# Editing a helical minibinder against RNA polymerase sigma-E factor

The starting design was an 82-residue minibinder that laid two helices, joined by a loop, across RNA polymerase sigma-E factor from Gammaproteobacteria. All structures and binding outcomes described here were computed, without experimental support.

Target sequence: MTTDNGPEENAAWLVQLKGGDQAAFSALVRRHHRALVALARAVVGENDAEEMVQQAWLKAYGAIATFEGRASLRTWLSRIVINEGRMWLRKQGREVSLDSLPETVDPLAARFDERGLWSAPPAQWHSDSPDALLMTAQLADCLERLLTGMPGNQRALLEMRDTDGLPFDEICNLLGLSASNARVLLHRARARLFGLVDHYQETGEC

Starting binder: SKAVRRGEEAVVGAAQAIMAASSIFKQMADEVDADEGLSEEEKQELVREIVEAEGEVMDVLFSALMQNYARLMELREEAARQ

Predicted structure:
Amino acid sequence: MTTDNGPEENAAWLVQLKGGDQAAFSALVRRHHRALVALARAVVGENDAEEMVQQAWLKAYGAIATFEGRASLRTWLSRIVINEGRMWLRKQGREVSLDSLPETVDPLAARFDERGLWSAPPAQWHSDSPDALLMTAQLADCLERLLTGMPGNQRALLEMRDTDGLPFDEICNLLGLSASNARVLLHRARARLFGLVDHYQETGEC
Amino acid sequence: SKAVRRGEEAVVGAAQAIMAASSIFKQMADEVDADEGLSEEEKQELVREIVEAEGEVMDVLFSALMQNYARLMELREEAARQ
Repeated sequence: MTTDNGPEENAAWLVQLKGGDQAAFSALVRRHHRALVALARAVVGENDAEEMVQQAWLKAYGAIATFEGRASLRTWLSRIVINEGRMWLRKQGREVSLDSLPETVDPLAARFDERGLWSAPPAQWHSDSPDALLMTAQLADCLERLLTGMPGNQRALLEMRDTDGLPFDEICNLLGLSASNARVLLHRARARLFGLVDHYQETGEC
Repeated sequence: SKAVRRGEEAVVGAAQAIMAASSIFKQMADEVDADEGLSEEEKQELVREIVEAEGEVMDVLFSALMQNYARLMELREEAARQ
């Protein structure tokens, strides 16, 4: 089945867009804005998402003439939003220096696909659905049980990094762990959280 | 209490953002892999960039989840004292 992304993705429209036609750019914005805002919300949160997307659109406007068409416009736009989000996170003091060799162990492979992405079912979340509203109080109880049963080094890493925001180097020194071992343990802790959230979203149960 | 309910909603919101981000990055990688205008080397390079970006986003979102959870536990303790 052919997916219709609207009439503005044909070759003639792309020529107008790369030539600076404002009507073509407005159509690009109308088509993709909601998806980019959703991505921005996931990256920087609700309060800053619209400002970040406005910066991303300004960069896209200045760069569209160099778009080579090797990737889709959505992919190209999403890369701009990701880059702006990286800068935004850096300015807020959330270091993203998790430069690591992927030191995957067998239990972690179940939560990542073959490309290395976090693996989630293709379900949509619905904040206004009756099931989502009914389940709101239960997720925290599920998290409490998971955290209580988590191995001590995994929990300590998770809390130091994700709750307290400590630099990764400092955590390694405090816990007496190598960087590679600490990354494996952090990934295991986060994989447990991801699996819980994924299961809860599908079933309403821990 | 109202504050506890807001805290519960914040935990759910962070969890939903994690799942949404995972879906968005998967879709981006799928679009790269399906793009016949790209060589295999270009596809691998772009997907690697997407994986790195997902890691950066997930750092933020797991932190939001844990911070929202910690805040909710404080609110529940305060409500229990009253």

The binder's first helix ran past the target's Leu139, Val197 and Phe194, then offered two aspartates to target Arg115. Its second helix returned along the target loop containing Leu117 and Trp118, paired acidic side chains with several target arginines, and reached the target's Leu143 and Leu147.

## Round 1: F62D

F62D put aspartate in place of binder Phe62, whose ring sat among the target's Trp118, Arg190, Leu193 and Phe194. The change greatly decreased the binder's predicted affinity and was discarded. No reliable bound arrangement emerged, probably because a small, charged side chain could neither fill this largely nonpolar site nor shed its water cheaply.

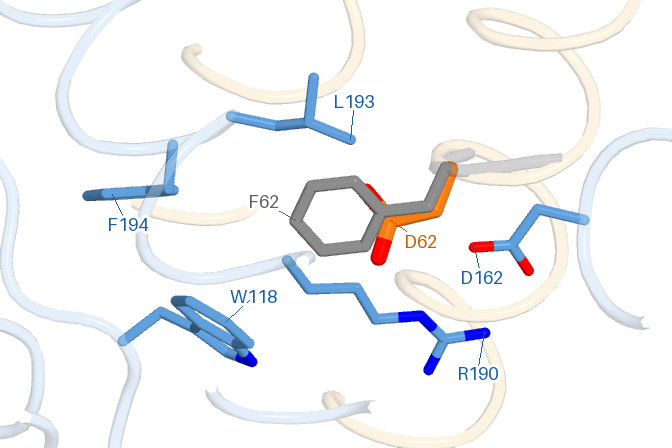
F62D is overlaid on the earlier pose, with the old side chain gray, the new one orange, and target Trp118, Arg190, Leu193 and Phe194 blue. Throughout, dashed lines are the polar contacts of just the one model drawn; the text goes by what most predictions agree on, which may be fewer bonds.

## Round 2: V60I

V60I added one carbon to binder Val60, which rested against target Leu89. Its effect was to leave predicted binding about as it was, and valine stayed. Isoleucine met the same leucine, suggesting that the extra carbon found little to do.

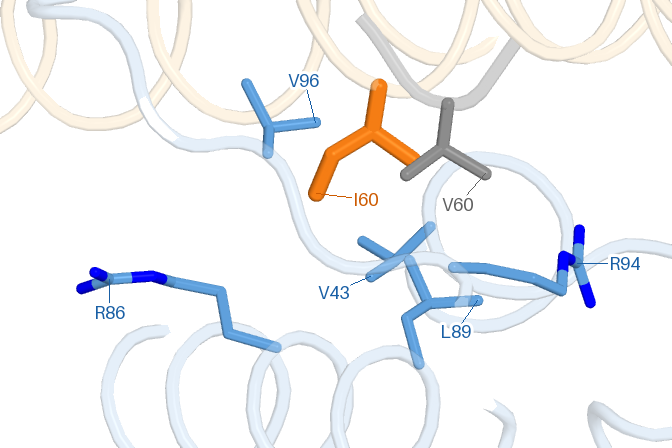
V60I is shown near target Val43, Arg86 and Leu89.

## Round 3: M66R

M66R replaced binder Met66, which lay among the target's Leu147, Leu158, Asp162 and Thr163. Judged by the prediction, this was a large loss for binding, and it was dropped. The variant could not be placed with confidence. Burying a charge beside two leucines may have cost more than the nearby aspartate could repay.

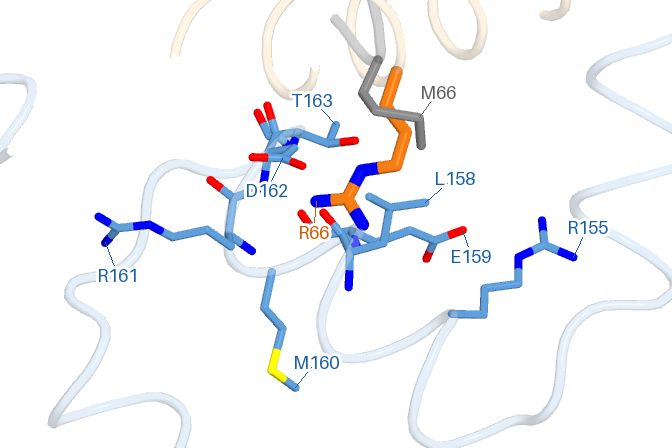
M66R is overlaid on the earlier pose beside target Leu158, Asp162 and Thr163.

## Round 4: I18F/V51T/R76L

These edits altered binder Ile18, which touched target Phe194; binder Val51, which met target Gly116 and Leu117; and binder Arg76, which formed a salt bridge with target Asp141. Together they sharply decreased predicted affinity, and none was kept. No dependable pose remained to explain why. Crowding by phenylalanine, threonine's polarity and the loss of arginine's charge were all plausible causes.

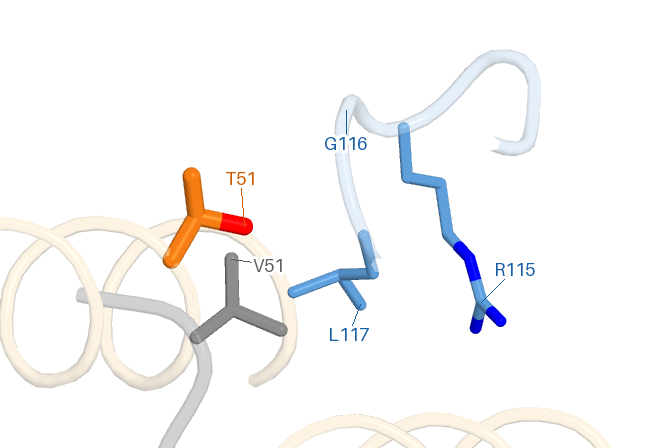
V51T is shown with target Arg115, Gly116 and Leu117.

## Round 5: S63D

S63D changed binder Ser63, which lay against target Asp162 and hydrogen-bonded to its backbone. What the edit did to modelled binding was weaken it severely, so serine stayed. No trustworthy pose was found. Aspartate lacks serine's hydrogen-bond donor, and its charge was probably repelled by the target's aspartate.

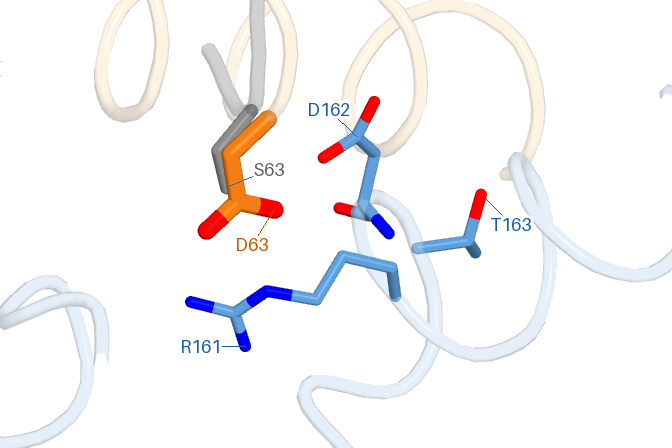
S63D is shown with target Arg161, Asp162 and Thr163.

## Round 6: A15F/F25Y/E42A

Before these edits, binder Ala15 touched target Val197, binder Phe25 touched target Ile82, and binder Glu42 had no consistent partner. The combination amounted to a predicted loss for binding, leaving the starting sequence as the best design so far.

The new Phe15 reached target Leu139, Leu143 and Val197, while Tyr25 only grazed target Leu117. The binder shifted, and its Glu8, Val11 and Met19 lost contacts. Added bulk may have displaced the first helix, though no single edit could be blamed.

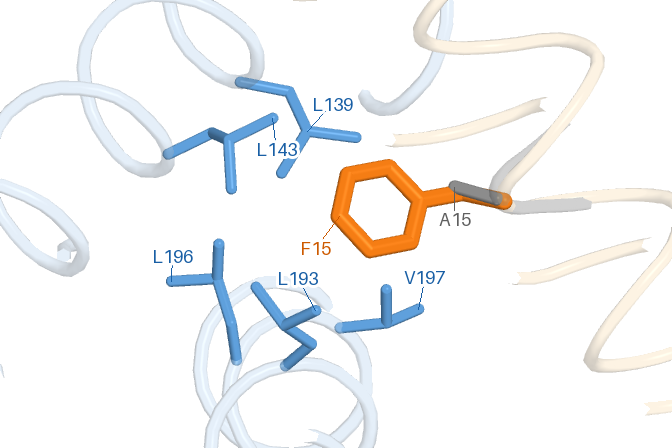
A15F is shown near target Leu139, Leu143 and Val197, with the old binder overlaid on the new pose.

## Round 7: A20T/S22A/I24T

Of the binder residues edited here, only Ser22 had steady contacts, touching target Phe194 and hydrogen-bonding to the backbone of target Trp118. The combined change increased the binder's predicted affinity and became the best design so far.

Ala22 nestled against both aromatic target residues, while neither threonine found a lasting partner. A methyl group may have suited those surroundings better than a hydroxyl, even at the price of a hydrogen bond, but S22A was never tested alone.

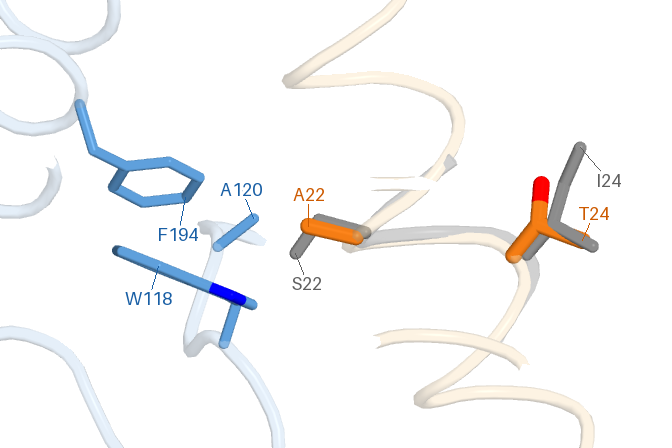
S22A and I24T are shown with target Trp118, Ala120 and Phe194, with the old binder overlaid on the new pose.

## Round 8: E54Q

E54Q neutralized binder Glu54, which lay against target Leu117 and Trp118 and hydrogen-bonded to the latter's backbone. Its effect was to weaken predicted binding, so glutamate was retained. Glutamine made the same contacts, which therefore did not explain the result. Possibly the charged carboxylate was the stronger hydrogen-bond acceptor.

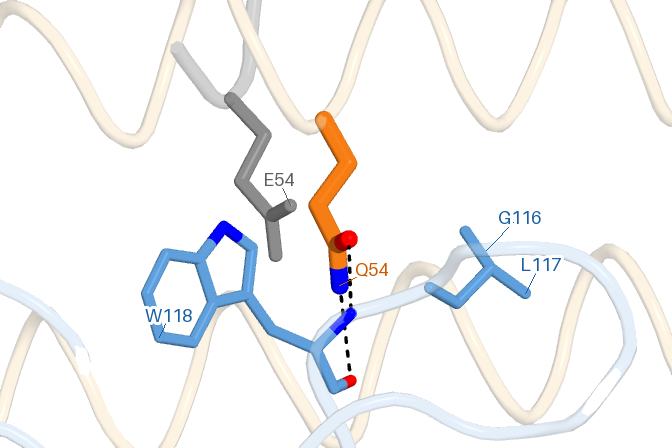
E54Q is shown beside target Gly116, Leu117 and Trp118.

## Round 9: K26P

K26P substituted proline for binder Lys26, whose positive charge sat near that of target Arg115. In the model this was a gain for binding, and it joined the best design so far.

Pro26 fitted against target Leu117 and Ser119. Nearby, binder Ala22 gained contact with target Ser119 and a backbone-to-backbone hydrogen bond with target Ala120, and binder Ser23 reached target Pro122. Proline usually disrupts helices, but here relief of charge repulsion, perhaps with a local change in shape, appeared to let the helix settle against the target loop.

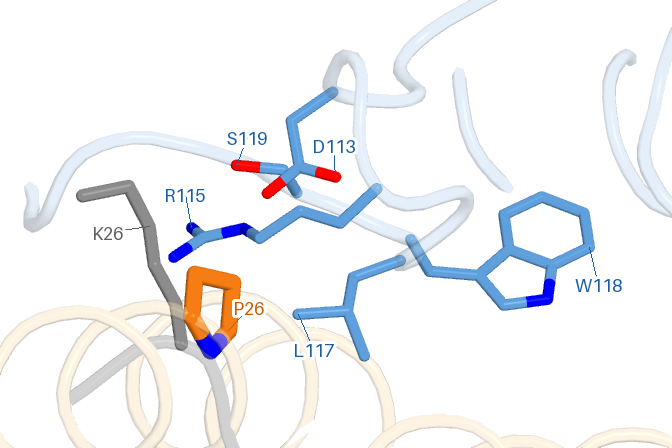
K26P is shown near target Arg115, Leu117 and Ser119, with the old binder overlaid on the new pose.

## Round 10: A15M/M28W/D59W

These edits enlarged binder Ala15, next to target Val197; binder Met28, against target Leu39, Ser78 and Ile82; and binder Asp59, salt-bridged to target Arg190. They greatly decreased computed affinity and were discarded.

Met15 now met target Leu193, and Trp28 exchanged target Leu39 for Arg79. Trp59 lay along target Glu95, Val96 and Ser97 and hydrogen-bonded to the backbone of target Arg161. Contacts along the first helix were both gained and lost. The missing salt bridge or the combined bulk may have outweighed the new interactions.

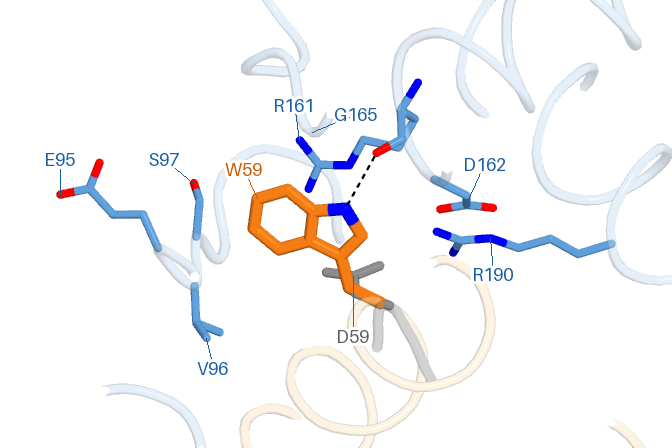
D59W is shown among target Glu95, Val96, Ser97, Arg161 and Arg190.

## Round 11: A21V

A21V enlarged binder Ala21, which only brushed target Ala42. The edit left predicted binding essentially as it was and was not adopted. Valine made fuller contact with that alanine, while binder Glu31 stopped resting against target Arg74, so small effects may have cancelled.

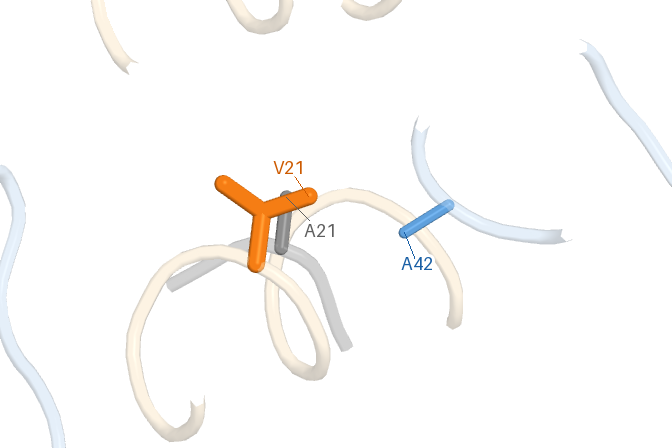
A21V is shown beside target Ala42.

## Round 12: V60D

V60D introduced a charge at binder Val60, still adjacent to target Leu89. By the prediction it was roughly neutral for binding, and valine stayed.

Asp60 had no stable partner, the pose moved, and the first helix lost contacts with target Leu39 and Ser78. Those losses were not reflected in the outcome. With isoleucine also tolerated, position 60 appeared to contribute little.

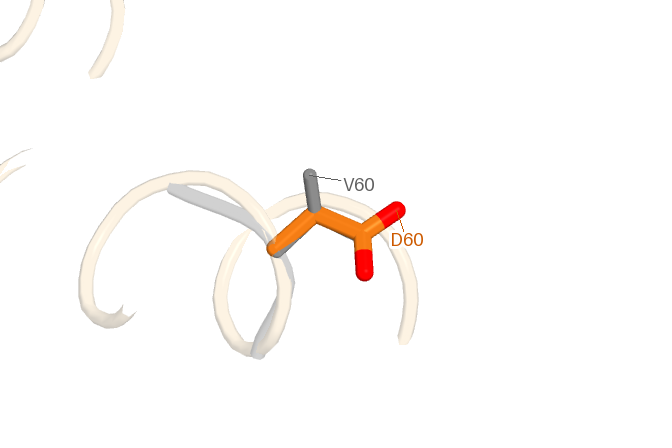
V60D is shown with the old binder overlaid on the new pose and no target residue near enough to draw.

## Round 13: I50T/F62Y/S63F

Before these edits, binder Ile50 skimmed target Leu117, binder Phe62 occupied its site by target Trp118 and Phe194, and binder Ser63 bonded to the backbone of target Asp162. The changes steeply decreased predicted affinity and were rejected.

Thr50 made no steady contact. Tyr62 kept target Arg190 and Leu193, bonding to the arginine's backbone, but lost both aromatic partners. Phe63 touched target Asp162 and Gly165 without serine's hydrogen bond, and binder Ala22 lost its bond to target Ala120. Disruption around binder positions 62 and 63 was a likely cause, although the edits were not separated.

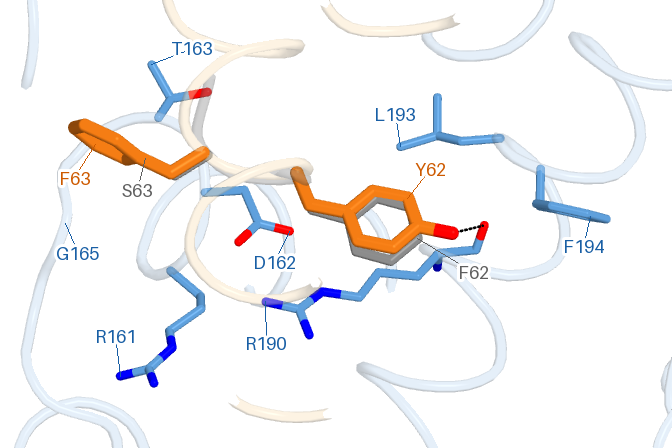
F62Y and S63F are shown near target Asp162, Arg190, Leu193 and Phe194, with the old binder overlaid on the new pose.

## Round 14: M66W

M66W replaced binder Met66, then touching target Leu147, Leu158, Asp162, Thr163 and Leu193. What it did to predicted binding was weaken it greatly, so methionine remained.

Tryptophan reached target Leu143 and Leu146 but gave up Thr163 and Leu193, and the first helix's contacts were rearranged. Considered alongside M66R, this suggested a site needing a side chain both nonpolar and slender.

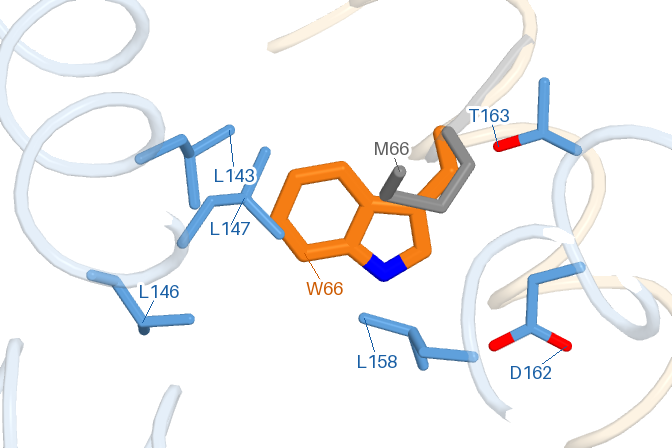
M66W is shown among target Leu143, Leu146, Leu147 and Leu158, with the old binder overlaid on the new pose.

## Round 15: A29E/D30G/Q67N

These edits changed binder Ala29 and Asp30, which respectively touched and salt-bridged target Arg115, and binder Gln67, which met target Thr163. The set was a predicted loss for binding and was not kept.

Neither Glu29 nor Gly30 held a target contact, although Asn67 bonded to the backbones of target Asp162 and Thr163. The pose shifted, and binder Ala22 lost its hold on target Ser119 and Ala120. Removing the salt bridge and placing flexible glycine in a helix may both have contributed.

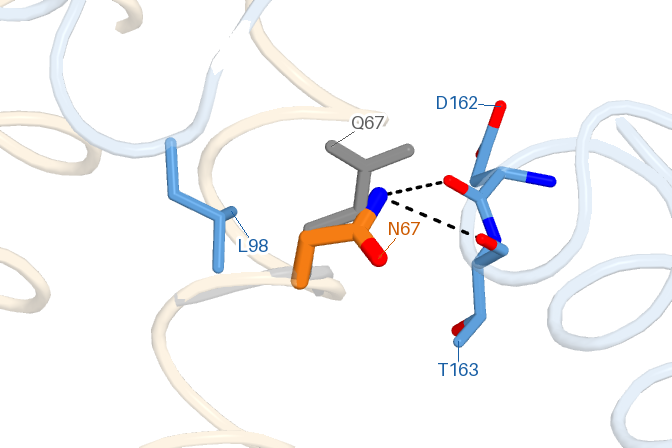
Q67N is shown with target Leu98, Asp162 and Thr163.

## The design carrying A20T/S22A/I24T/K26P

The best design overall combined the edits of rounds 7 and 9. It was predicted to bind far better than the start, with a confidently modelled interface.

Final binder: SKAVRRGEEAVVGAAQAIMTAASTFPQMADEVDADEGLSEEEKQELVREIVEAEGEVMDVLFSALMQNYARLMELREEAARQ

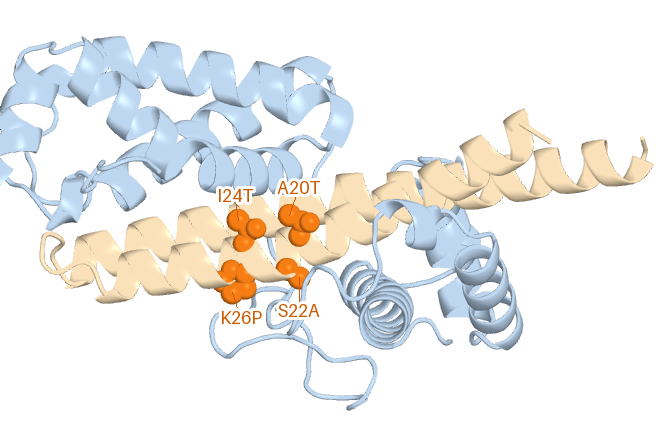
The whole complex is shown with the target pale blue, the binder pale orange and the A20T/S22A/I24T/K26P side chains as orange spheres.

For this target, the predictions favored a closely fitted nonpolar core: binder Phe62 against target Trp118, Leu193 and Phe194, and flexible binder Met66 among the target's leucines. Binder Ala15, Ile18 and Met19 covered the patch around target Phe194 and Val197. Beside the target loop, the favored design had compact, uncharged residues, alanine at 22 and proline at 26.

The preferred polar contacts joined binder Glu54 and Ser63 to the target's backbone. Binder Asp30, Asp59 and Arg76 paired with target Arg115, Arg190 and Asp141, respectively, though these bridges were never tested individually. Binder positions 21 and 60 tolerated the substitutions tried.

The predictions argued against aspartate at binder position 62 or 63, arginine or tryptophan at 66, glutamine at 54, and lysine facing target Arg115. They also disfavored adding large rings where the surfaces already met, since the new contacts repeatedly came at the expense of existing ones.